# Side-chain replacements in a nanobody against a hemerythrin-like protein

The starting design was a 120-residue nanobody (VHH) set against a mostly helical surface of a hemerythrin-like domain-containing protein from Alphaproteobacteria.

Target sequence: MDNAGEFNPIEPIPHDLLREPLIWFFAEHYRHRDVCARLSDLSRSIVFDDVALRDVYVFLDRDLPLHVIDEEDDLFPLLRRRCEPDDQIEKVLGMLSAEHANDMMDATAVKALVARALAEQSGLASFAEARSTIEPFCQQQKRHIAMENAVVLPIARHRLNELDLISLGQRLAARRGLGDPFKDAP

Starting nanobody: EVQLVESGGGVVQPGGSLRLSCAASGFTIEDYAMYWYRQAAGIERELIAAIYFDVYTKYVDSVKGRFTISRDNSENTMYLQMNSLRAEDTGLYYCATNEDPDYDGIPDYWGQGTLVTVSS

A model of the two together, with the target as the first chain:
């Protein structure tokens, strides 16, 4: 764990955490920040790391789009339904939704670089455009996540009721092909 | 090198107004959450206003409706407009920011502070 320079896998979030969906979102945001840190490191290295490159590729190709859908289809509509004008939620969600569209386009460019690195068995620093493509993407992701963690999730904790949270956890589970996290709950 | 410099403090009568500035260098304020803190004598610094990316502002109850946080991204400067000042608004005013805006503890970067004195 404390070995400098060793790559640690991107850990999946425990399925039980879907019973606490707002905590699940916070954990998913932590994974996103971790991916950004790994991408930044990879963009500075000429060393080919197959496992690290595949892990970040899979996250960008699978987990990031799912997270965007989780927010756009489930979390944001609930917030619009429950929030009051003083929460200022419409401006915040409007900005975040616009960023989701741009982020998916930027993620496509980053995925292409990672795929090229895998195909050529090269480190990302071997490509002249790697840092100039990856660093802005990572900075934008960190800013995006910060707004969600510092503003959106606290408002959601205040405004969403118990049935909203149950429904949210069930929809997150279903989207991932998982069973109802609340079935057989004590 | 991140640097924050406050200005605009001074002595003002109750009911008066002041506008504080926080000039930033070494980073682009547009990309960060920015904060105003206040420290009265003998008391810990308290968060009084925050601005998140031009879309969300937050105020402590004691200043709501009287203070307005804003920023000018072209000047890389944040402002605090303080109206209807009261004696209890007296204190050192700091601007601050974090490298990681989702951190909910003490900010990483601080200015040196500007003194506001509200007295008759």
């Amino acid at each position: 764990m404390d070995n400098a320079g060793e790559f640690n896998p991107i850990e999946p979030i425990p399925h039980d955490l879907l019973r606490e969906p707002l905590i699940w979102f916070f954990a998913e945001h932590y994974r996103h920040r971790d991916v950004c840190a790994r991408l930044s490191d990879l963009s500075r290295s000429i060393v080919f790391d197959d496992v690290a490159l595949r892990d970040v590729y899979v996250f960008l190709d699978r987990d990031l789009p799912l997270h965007v859908i989780d927010e756009e289809d489930d979390l944001f509509p609930l917030l619009r339904r429950r929030c009051e004008p003083d929460d200022q939620i419409e401006k915040v969600l409007g900005m975040l939704s616009a960023e989701h569209a741009n982020d998916m386009m930027d993620a496509t460019a980053v995925k292409a670089l990672v795929a090229r690195a895998l195909a050529e068995q090269s480190g990302l620093a071997s490509f002249a455009e790697a840092r100039s493509t990856i660093e802005p993407f990572c900075q934008q992701q960190k800013r995006h996540i910060a707004m969600e963690n510092a503003v959106v999730l606290p408002i959601a904790r205040h405004r969403l009721n118990e049935l909203d949270l149950i429904s949210l956890g069930q929809r997150l589970a279903a989207r991932r092909g998982l069973g109802d996290p609340f079935k057989d709950a004590p | 090198e991140v640097q924050l410099v406050e200005s605009g403090g001074g002595v003002v009568q109750p009911g008066g107004s002041l506008r504080l500035s926080c000039a930033a260098s070494g980073f682009t304020i547009e990309d960060y959450a920015m904060y105003w803190y206040r420290q009265a004598a003998g008391i810990e610094r308290e968060l009084i206003a925050a601005i998140y990316f031009d879309v969300y502002t937050k105020y402590v109850d004691s200043v709501k409706g009287r203070f307005t946080i804003s920023r000018d991204n072209s000047e890389n400067t944040m402002y605090l407009q303080m109206n209807s000042l009261r004696a209890e608004d007296t204190g050192l005013y700091y601007c601050a920011t974090n490298e990681d805006p989702d951190y909910d503890g003490i900010p990483d970067y601080w200015g040196q502070g500007t003194l506001v004195t509200v007295s008759s």

Residues are numbered sequentially along each chain, not by an antibody scheme. In the binder's CDR2, Tyr52, Phe53, Val55 and Tyr56 covered a largely hydrophobic patch including target Val92, Met95, Met147, Ala150 and Val151. Binder Asp31 in CDR1 formed a salt bridge with target Arg143. In CDR3, Pro101 rested on target Ala146, and Asp102 paired with target Arg33.

All structures and outcomes here were predicted computationally, and none was tested by experiment. Each variant was made from, and compared with, the parent sequence, meaning the best design up to that point.

## CDR3 and the CDR2 tyrosines

G105N was predicted to be tolerated, with no clear gain. Binder Gly105 had no stable partner, whereas asparagine lay against target Ala150 and hydrogen-bonded to its backbone. The added contacts brought no evident benefit, and the parent sequence stayed unchanged.

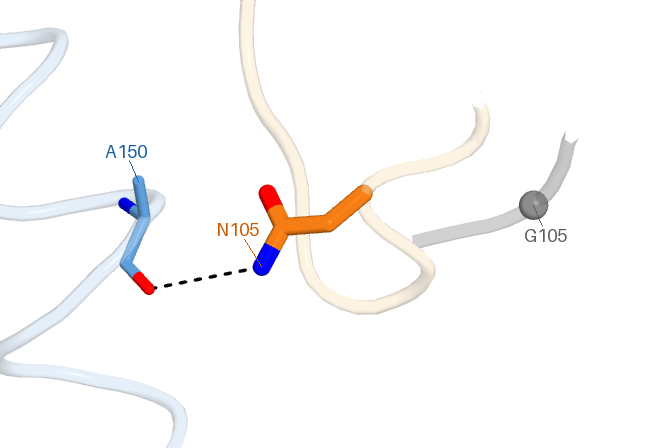
G105N beside target Ala150, with the old binder laid onto the new pose; close-ups show old side chains in gray, new ones in orange and target residues in blue. In every panel, a dashed line is a polar contact in that particular model; the text goes by what most predictions agree on, which may be fewer bonds.

P101V came out as damaging and was dropped. Binder Pro101 had sat on target Ala146, but with valine the nanobody could not be placed reliably. Proline restricts the backbone, so its loss may have loosened CDR3.

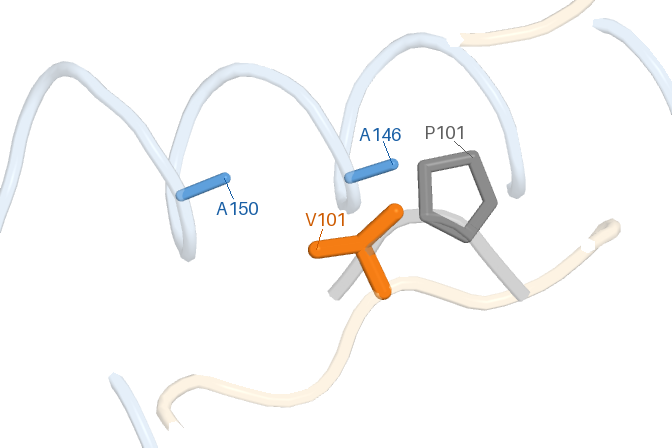
P101V with target Ala146 and Ala150.

The prediction for D104Y was also damaging. Binder Asp104 had no lasting target contact, yet the tyrosine variant lacked a dependable pose. The contacts did not explain this, and aspartate stayed.

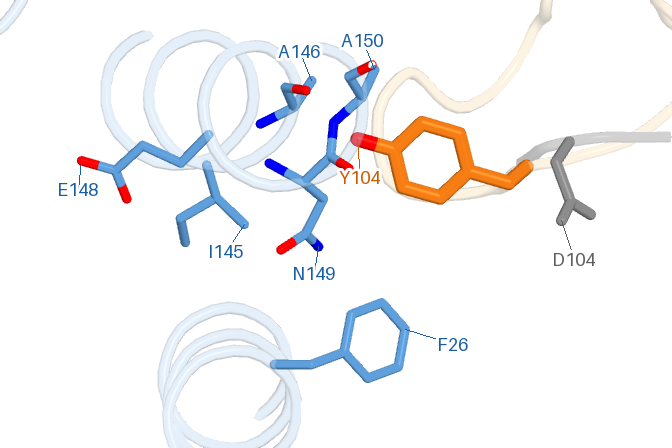
D104Y laid onto the earlier design's pose, near target Phe26, Ala146, Asn149 and Ala150.

Y52D/Y56D was predicted to be severely damaging and was discarded. Binder Tyr52 had covered target Met147, Ala150 and Val151, while binder Tyr56 lay against target Gln88, Val92, Val151 and Ile155. No convincing complex emerged with the aspartates, probably because short, charged side chains cover little of a hydrophobic surface and are costly to bury.

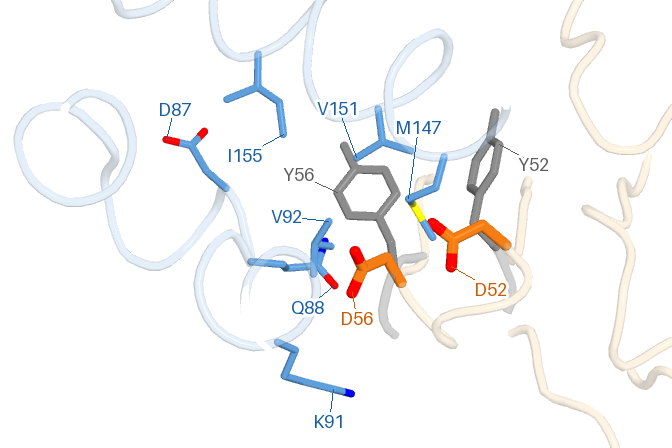
Y52D/Y56D laid onto the earlier design's pose, near target Gln88, Val92, Met147, Val151 and Ile155.

## Around target Ala150 and Arg33

A33I, in CDR1, was predicted to be advantageous and entered the parent sequence. Binder Ala33 had made no steady contact, and the longer isoleucine just reached target Ala150. Binder Glu30, Phe53 and Val55 gained contacts with target Arg143, Ala146 and Met147, respectively, while binder Tyr52 left that methionine. The benefit may have come from resettling the neighboring loops.

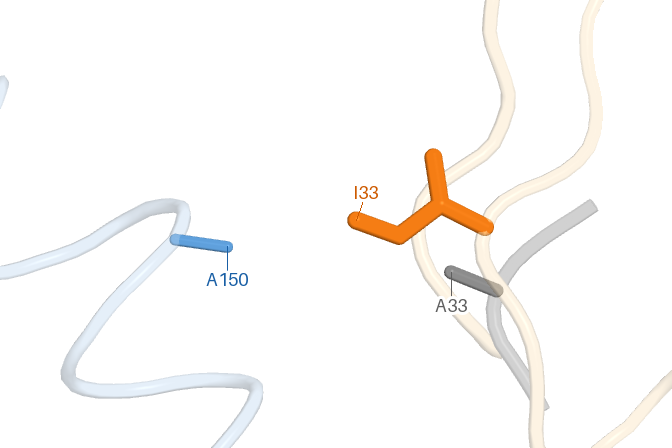
A33I beside target Ala150.

Together, the replacements Y52I/T57L/D104M were damaging in the prediction and were not kept. In the parent sequence, Tyr52 met target Ala150 and Val151, the Thr57 backbone bonded to target Gln88, and Asp104 grazed target Ala150. The variant's placement was uncertain, and no single replacement could be blamed.

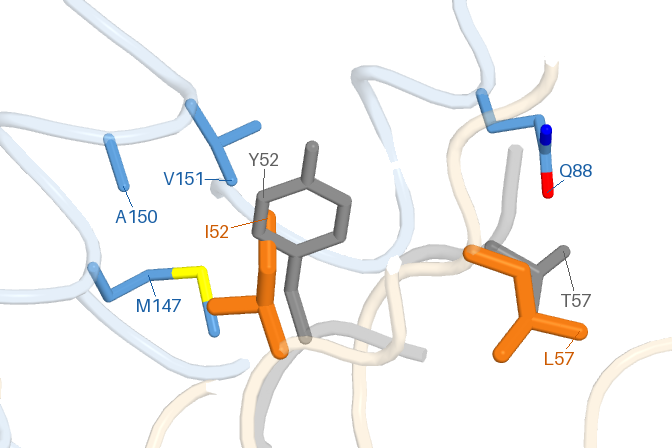
Y52I and T57L with target Gln88, Met147, Ala150 and Val151.

D100E was computed to be advantageous and was carried forward. Binder Asp100 had brushed target Arg33, while glutamate, with the same charge and an extra methylene, held no steady contact. The salt bridge from binder Glu30 to target Arg143 also disappeared, so the contacts left the gain unexplained.

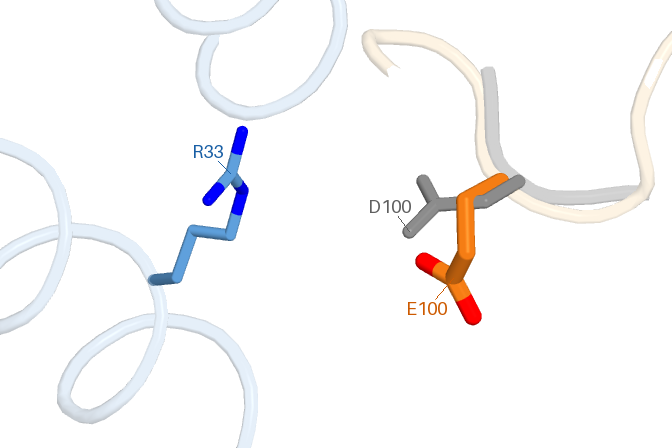
D100E near target Arg33.

## CDR2 by target Arg143, CDR3 by target Phe26

F53E/N98Q was predicted to be advantageous and became the parent sequence. Binder Phe53 had lain against target Arg143, Ala146 and Met147. Glutamate formed a salt bridge with that arginine and touched target Met95 and Met147, a plausible fit where a positive charge borders a hydrophobic patch. Binder Tyr52 gained a hydrogen bond to the backbone of target Arg143. Binder position 98 had no steady contact before or after, and this variant did not separate the two replacements.

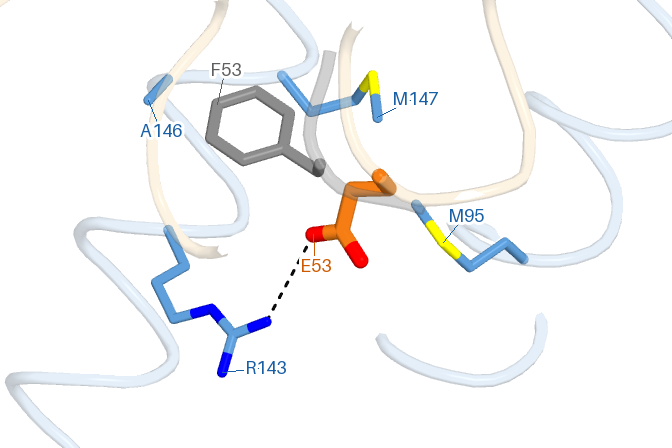
F53E among target Met95, Arg143, Ala146 and Met147.

P101G/D102I was rejected, with a severely damaging prediction. Binder Pro101 had nestled against target Ala146, Asn149 and Ala150, its backbone bonded to the asparagine, while binder Asp102 skimmed target Phe26 and Asn149. The variant had no reliable pose. Glycine's flexibility, the lost charge or both may have disturbed the loop.

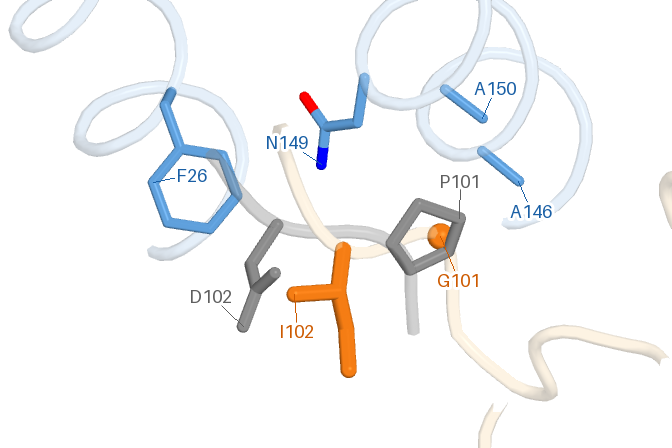
P101G/D102I with target Phe26, Ala146, Asn149 and Ala150.

Y103E appeared tolerated, about level with the parent sequence, and was not adopted. Glutamate kept binder Tyr103's contact with target Phe26 but lost its backbone hydrogen bond to target Arg157. Neither the ring nor that bond seemed essential here.

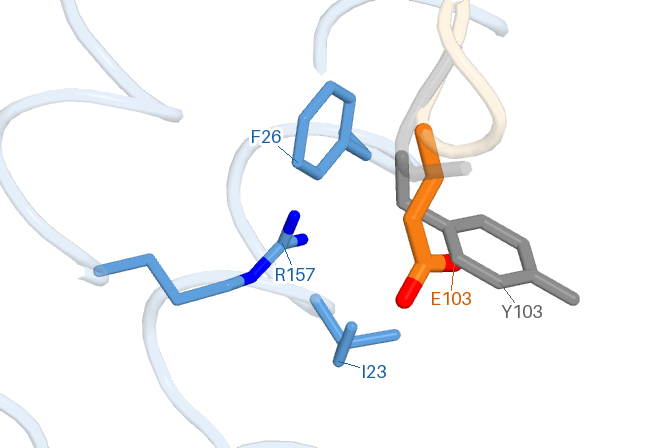
Y103E with target Ile23, Phe26 and Arg157.

The reversion E53F was predicted to be severely damaging, so glutamate stayed. Phenylalanine recovered its packing against target Arg143, Ala146 and Met147, but the arginine lost its salt bridges to binder Glu53 and Asp31 and its backbone bond to binder Tyr52. This isolated the value of Glu53 in this parent sequence, where it probably supported that polar network.

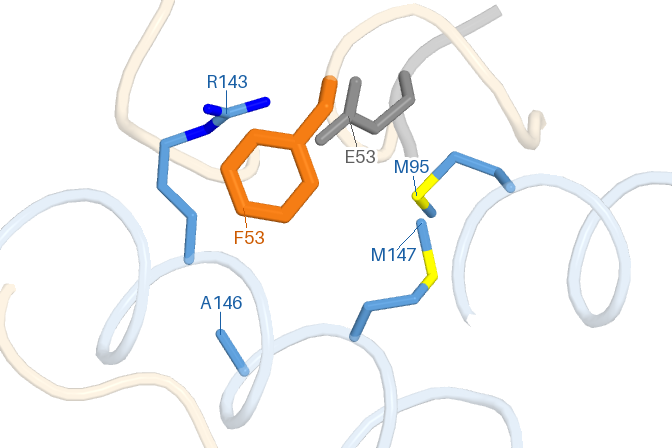
E53F among target Met95, Arg143, Ala146 and Met147.

## Around target Gln88 and Asn149

For T57I/K58R the prediction was damaging, and neither replacement was retained. Binder position 57 kept its backbone hydrogen bond to target Gln88, and position 58 still had no stable partner. Binder Glu53 lost contact with target Met95, hinting at a shift in CDR2, but the cause remained unclear.

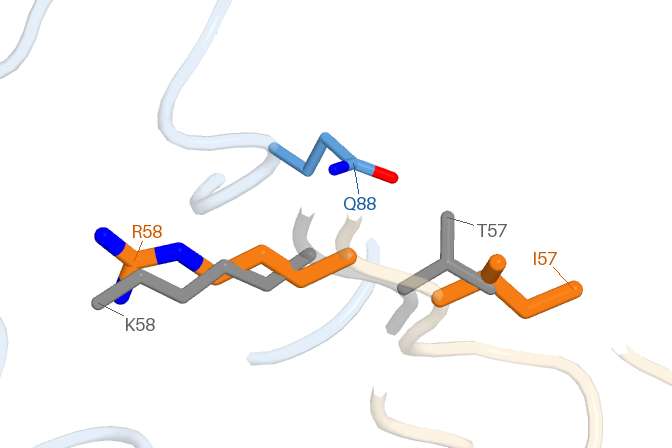
T57I/K58R near target Gln88.

P101V, repeated on the current parent sequence, was again predicted to be damaging and was dropped. Valine preserved proline's contacts with target Ala146, Asn149 and Ala150 and added a backbone hydrogen bond to target Arg33. Farther away, binder Glu53 left target Met95, and binder Lys64 lost a salt bridge to target Asp86. Loop shape may have mattered more than local contacts.

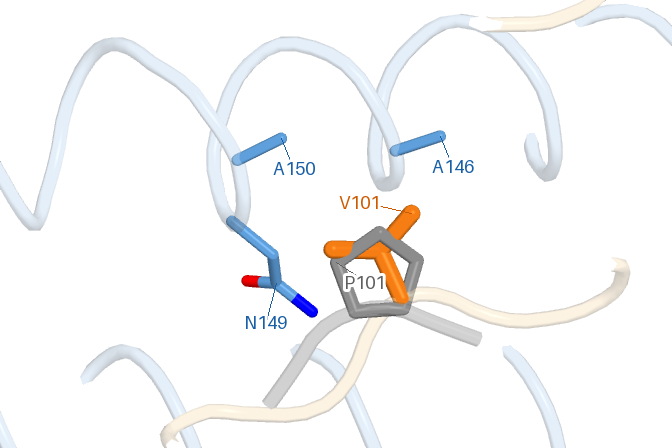
P101V against target Ala146, Asn149 and Ala150.

D102Y gave a severely damaging prediction and was set aside. Binder Asp102 had only lightly touched target Phe26 and Asn149, yet tyrosine left the complex without a trustworthy pose. The position may have needed a small or acidic side chain, which would also fit the earlier variant containing D102I.

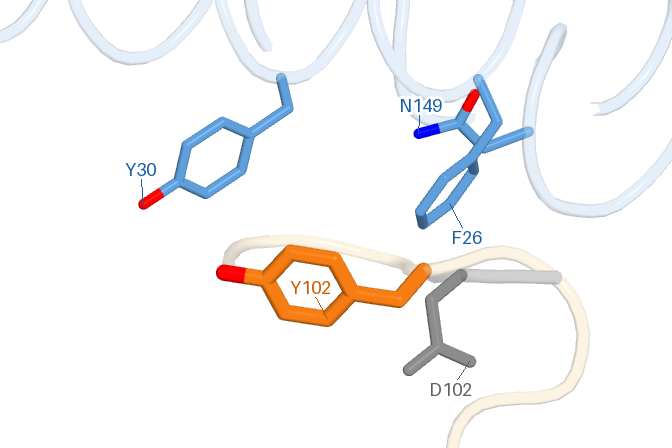
D102Y with target Phe26, Tyr30 and Asn149.

## The target helix from Arg143 to Val151

E53F/Y56L/G105N was predicted to be advantageous, and all three replacements joined the parent sequence. Binder position 53 traded its salt bridge for packing against target Arg143, Ala146 and Met147. Binder Tyr56 had rested on target Val92 and Val151, whereas leucine only grazed target Gln88, Val92 and Met147. Binder Asn105, like the glycine before it, had no steady contact. Binder Val55 gained a backbone hydrogen bond to target Lys91 and contact with target Met147.

E53F alone had been severely damaging in the same parent sequence, so its effect depended on the accompanying replacements. The smaller leucine may have let CDR2 settle differently, but Y56L was never tested alone.

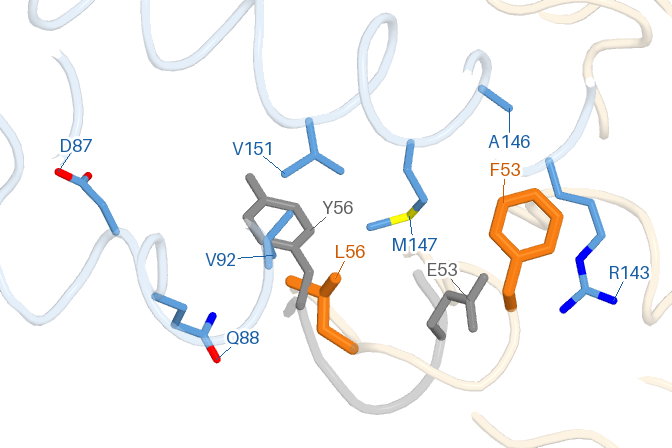
E53F and Y56L with target Gln88, Val92, Arg143, Ala146, Met147 and Val151.

P101S was computed to be severely damaging and was not kept. Serine retained the backbone hydrogen bonds to target Arg33 and Asn149 and lay against the asparagine, but lost proline's packing on target Ala146 and Ala150. A new salt bridge from binder Glu100 to target Arg33 did not compensate. A small polar residue probably supplied neither the ring's rigidity nor its nonpolar surface.

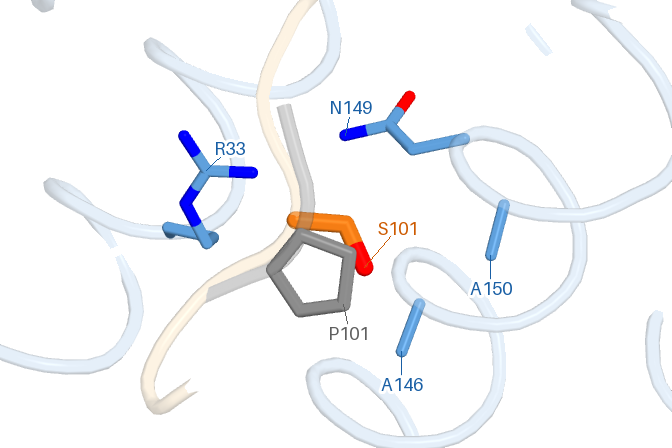
P101S with target Arg33, Ala146, Asn149 and Ala150.

Y52W, too, was severely damaging in the prediction, and tyrosine remained. Tryptophan still met target Met147 and Val151 but no longer target Ala150. The larger ring may have fitted this stretch of helix poorly.

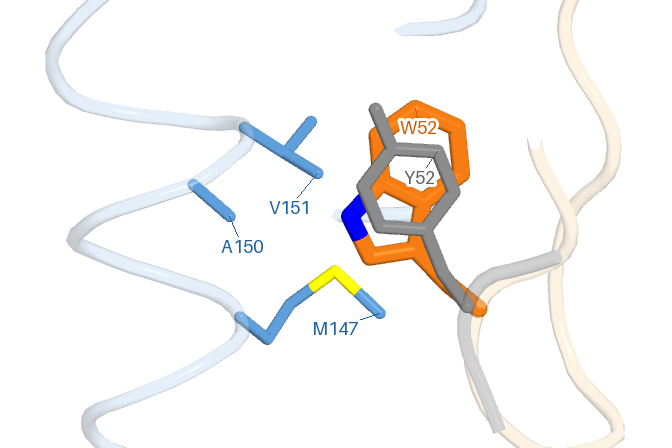
Y52W against target Met147, Ala150 and Val151.

P101L was predicted to be severely damaging and was discarded. Leucine covered target Ala146, Asn149 and Ala150, but the backbone hydrogen bonds to target Arg33 and Asn149 were gone. As with valine, a hydrophobic side chain apparently could not stand in for proline's backbone geometry.

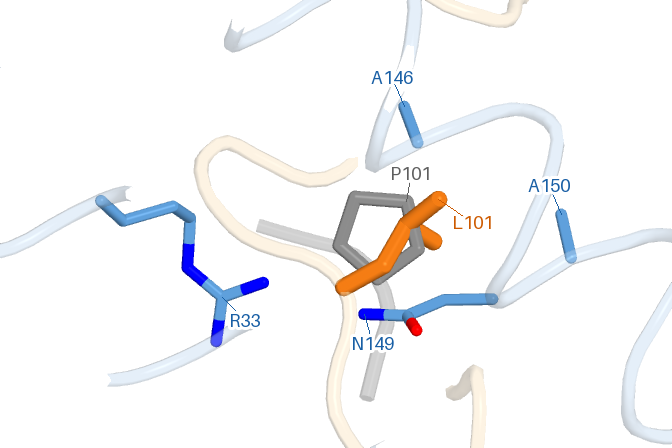
P101L with target Arg33, Ala146, Asn149 and Ala150.

## The whole interface

The best design overall carried A33I/Y56L/N98Q/D100E/G105N, with binder position 53 back at phenylalanine. It was predicted to be far better than the starting design, and its interface was modelled with moderate confidence.

Final nanobody: EVQLVESGGGVVQPGGSLRLSCAASGFTIEDYIMYWYRQAAGIERELIAAIYFDVLTKYVDSVKGRFTISRDNSENTMYLQMNSLRAEDTGLYYCATQEEPDYDNIPDYWGQGTLVTVSS

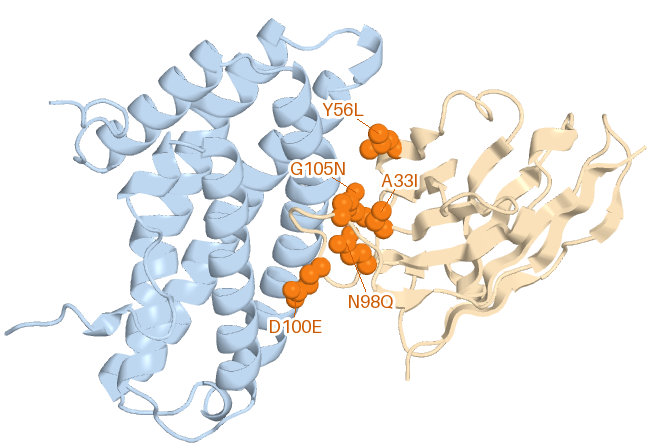
The final complex, with the target in pale blue, the binder in pale orange and side chains that differ from the start as orange spheres.

The predictions favored a binder that covered the target's helical patch with well-fitted, mostly nonpolar side chains. Binder Tyr52 lay over target Met147, Ala150 and Val151, binder Val55 over target Met95 and Met147, and binder Ile33 on target Ala146. Beside target Arg143, the preferred residue at binder position 53 depended on context: glutamate with Tyr56 and Gly105, but phenylalanine did well with Leu56 and Asn105.

In CDR3, the predictions consistently favored Pro101, which combined packing on target Ala146 and Ala150 with backbone hydrogen bonds to target Arg33 and Asn149. They also favored the acidic binder residues Glu100 and Asp102 on either side, while binder position 103 accepted tyrosine or glutamate against target Phe26. They argued against replacing binder Pro101, enlarging Tyr52 to tryptophan, putting aspartates at both 52 and 56, or placing a bulky residue at 102.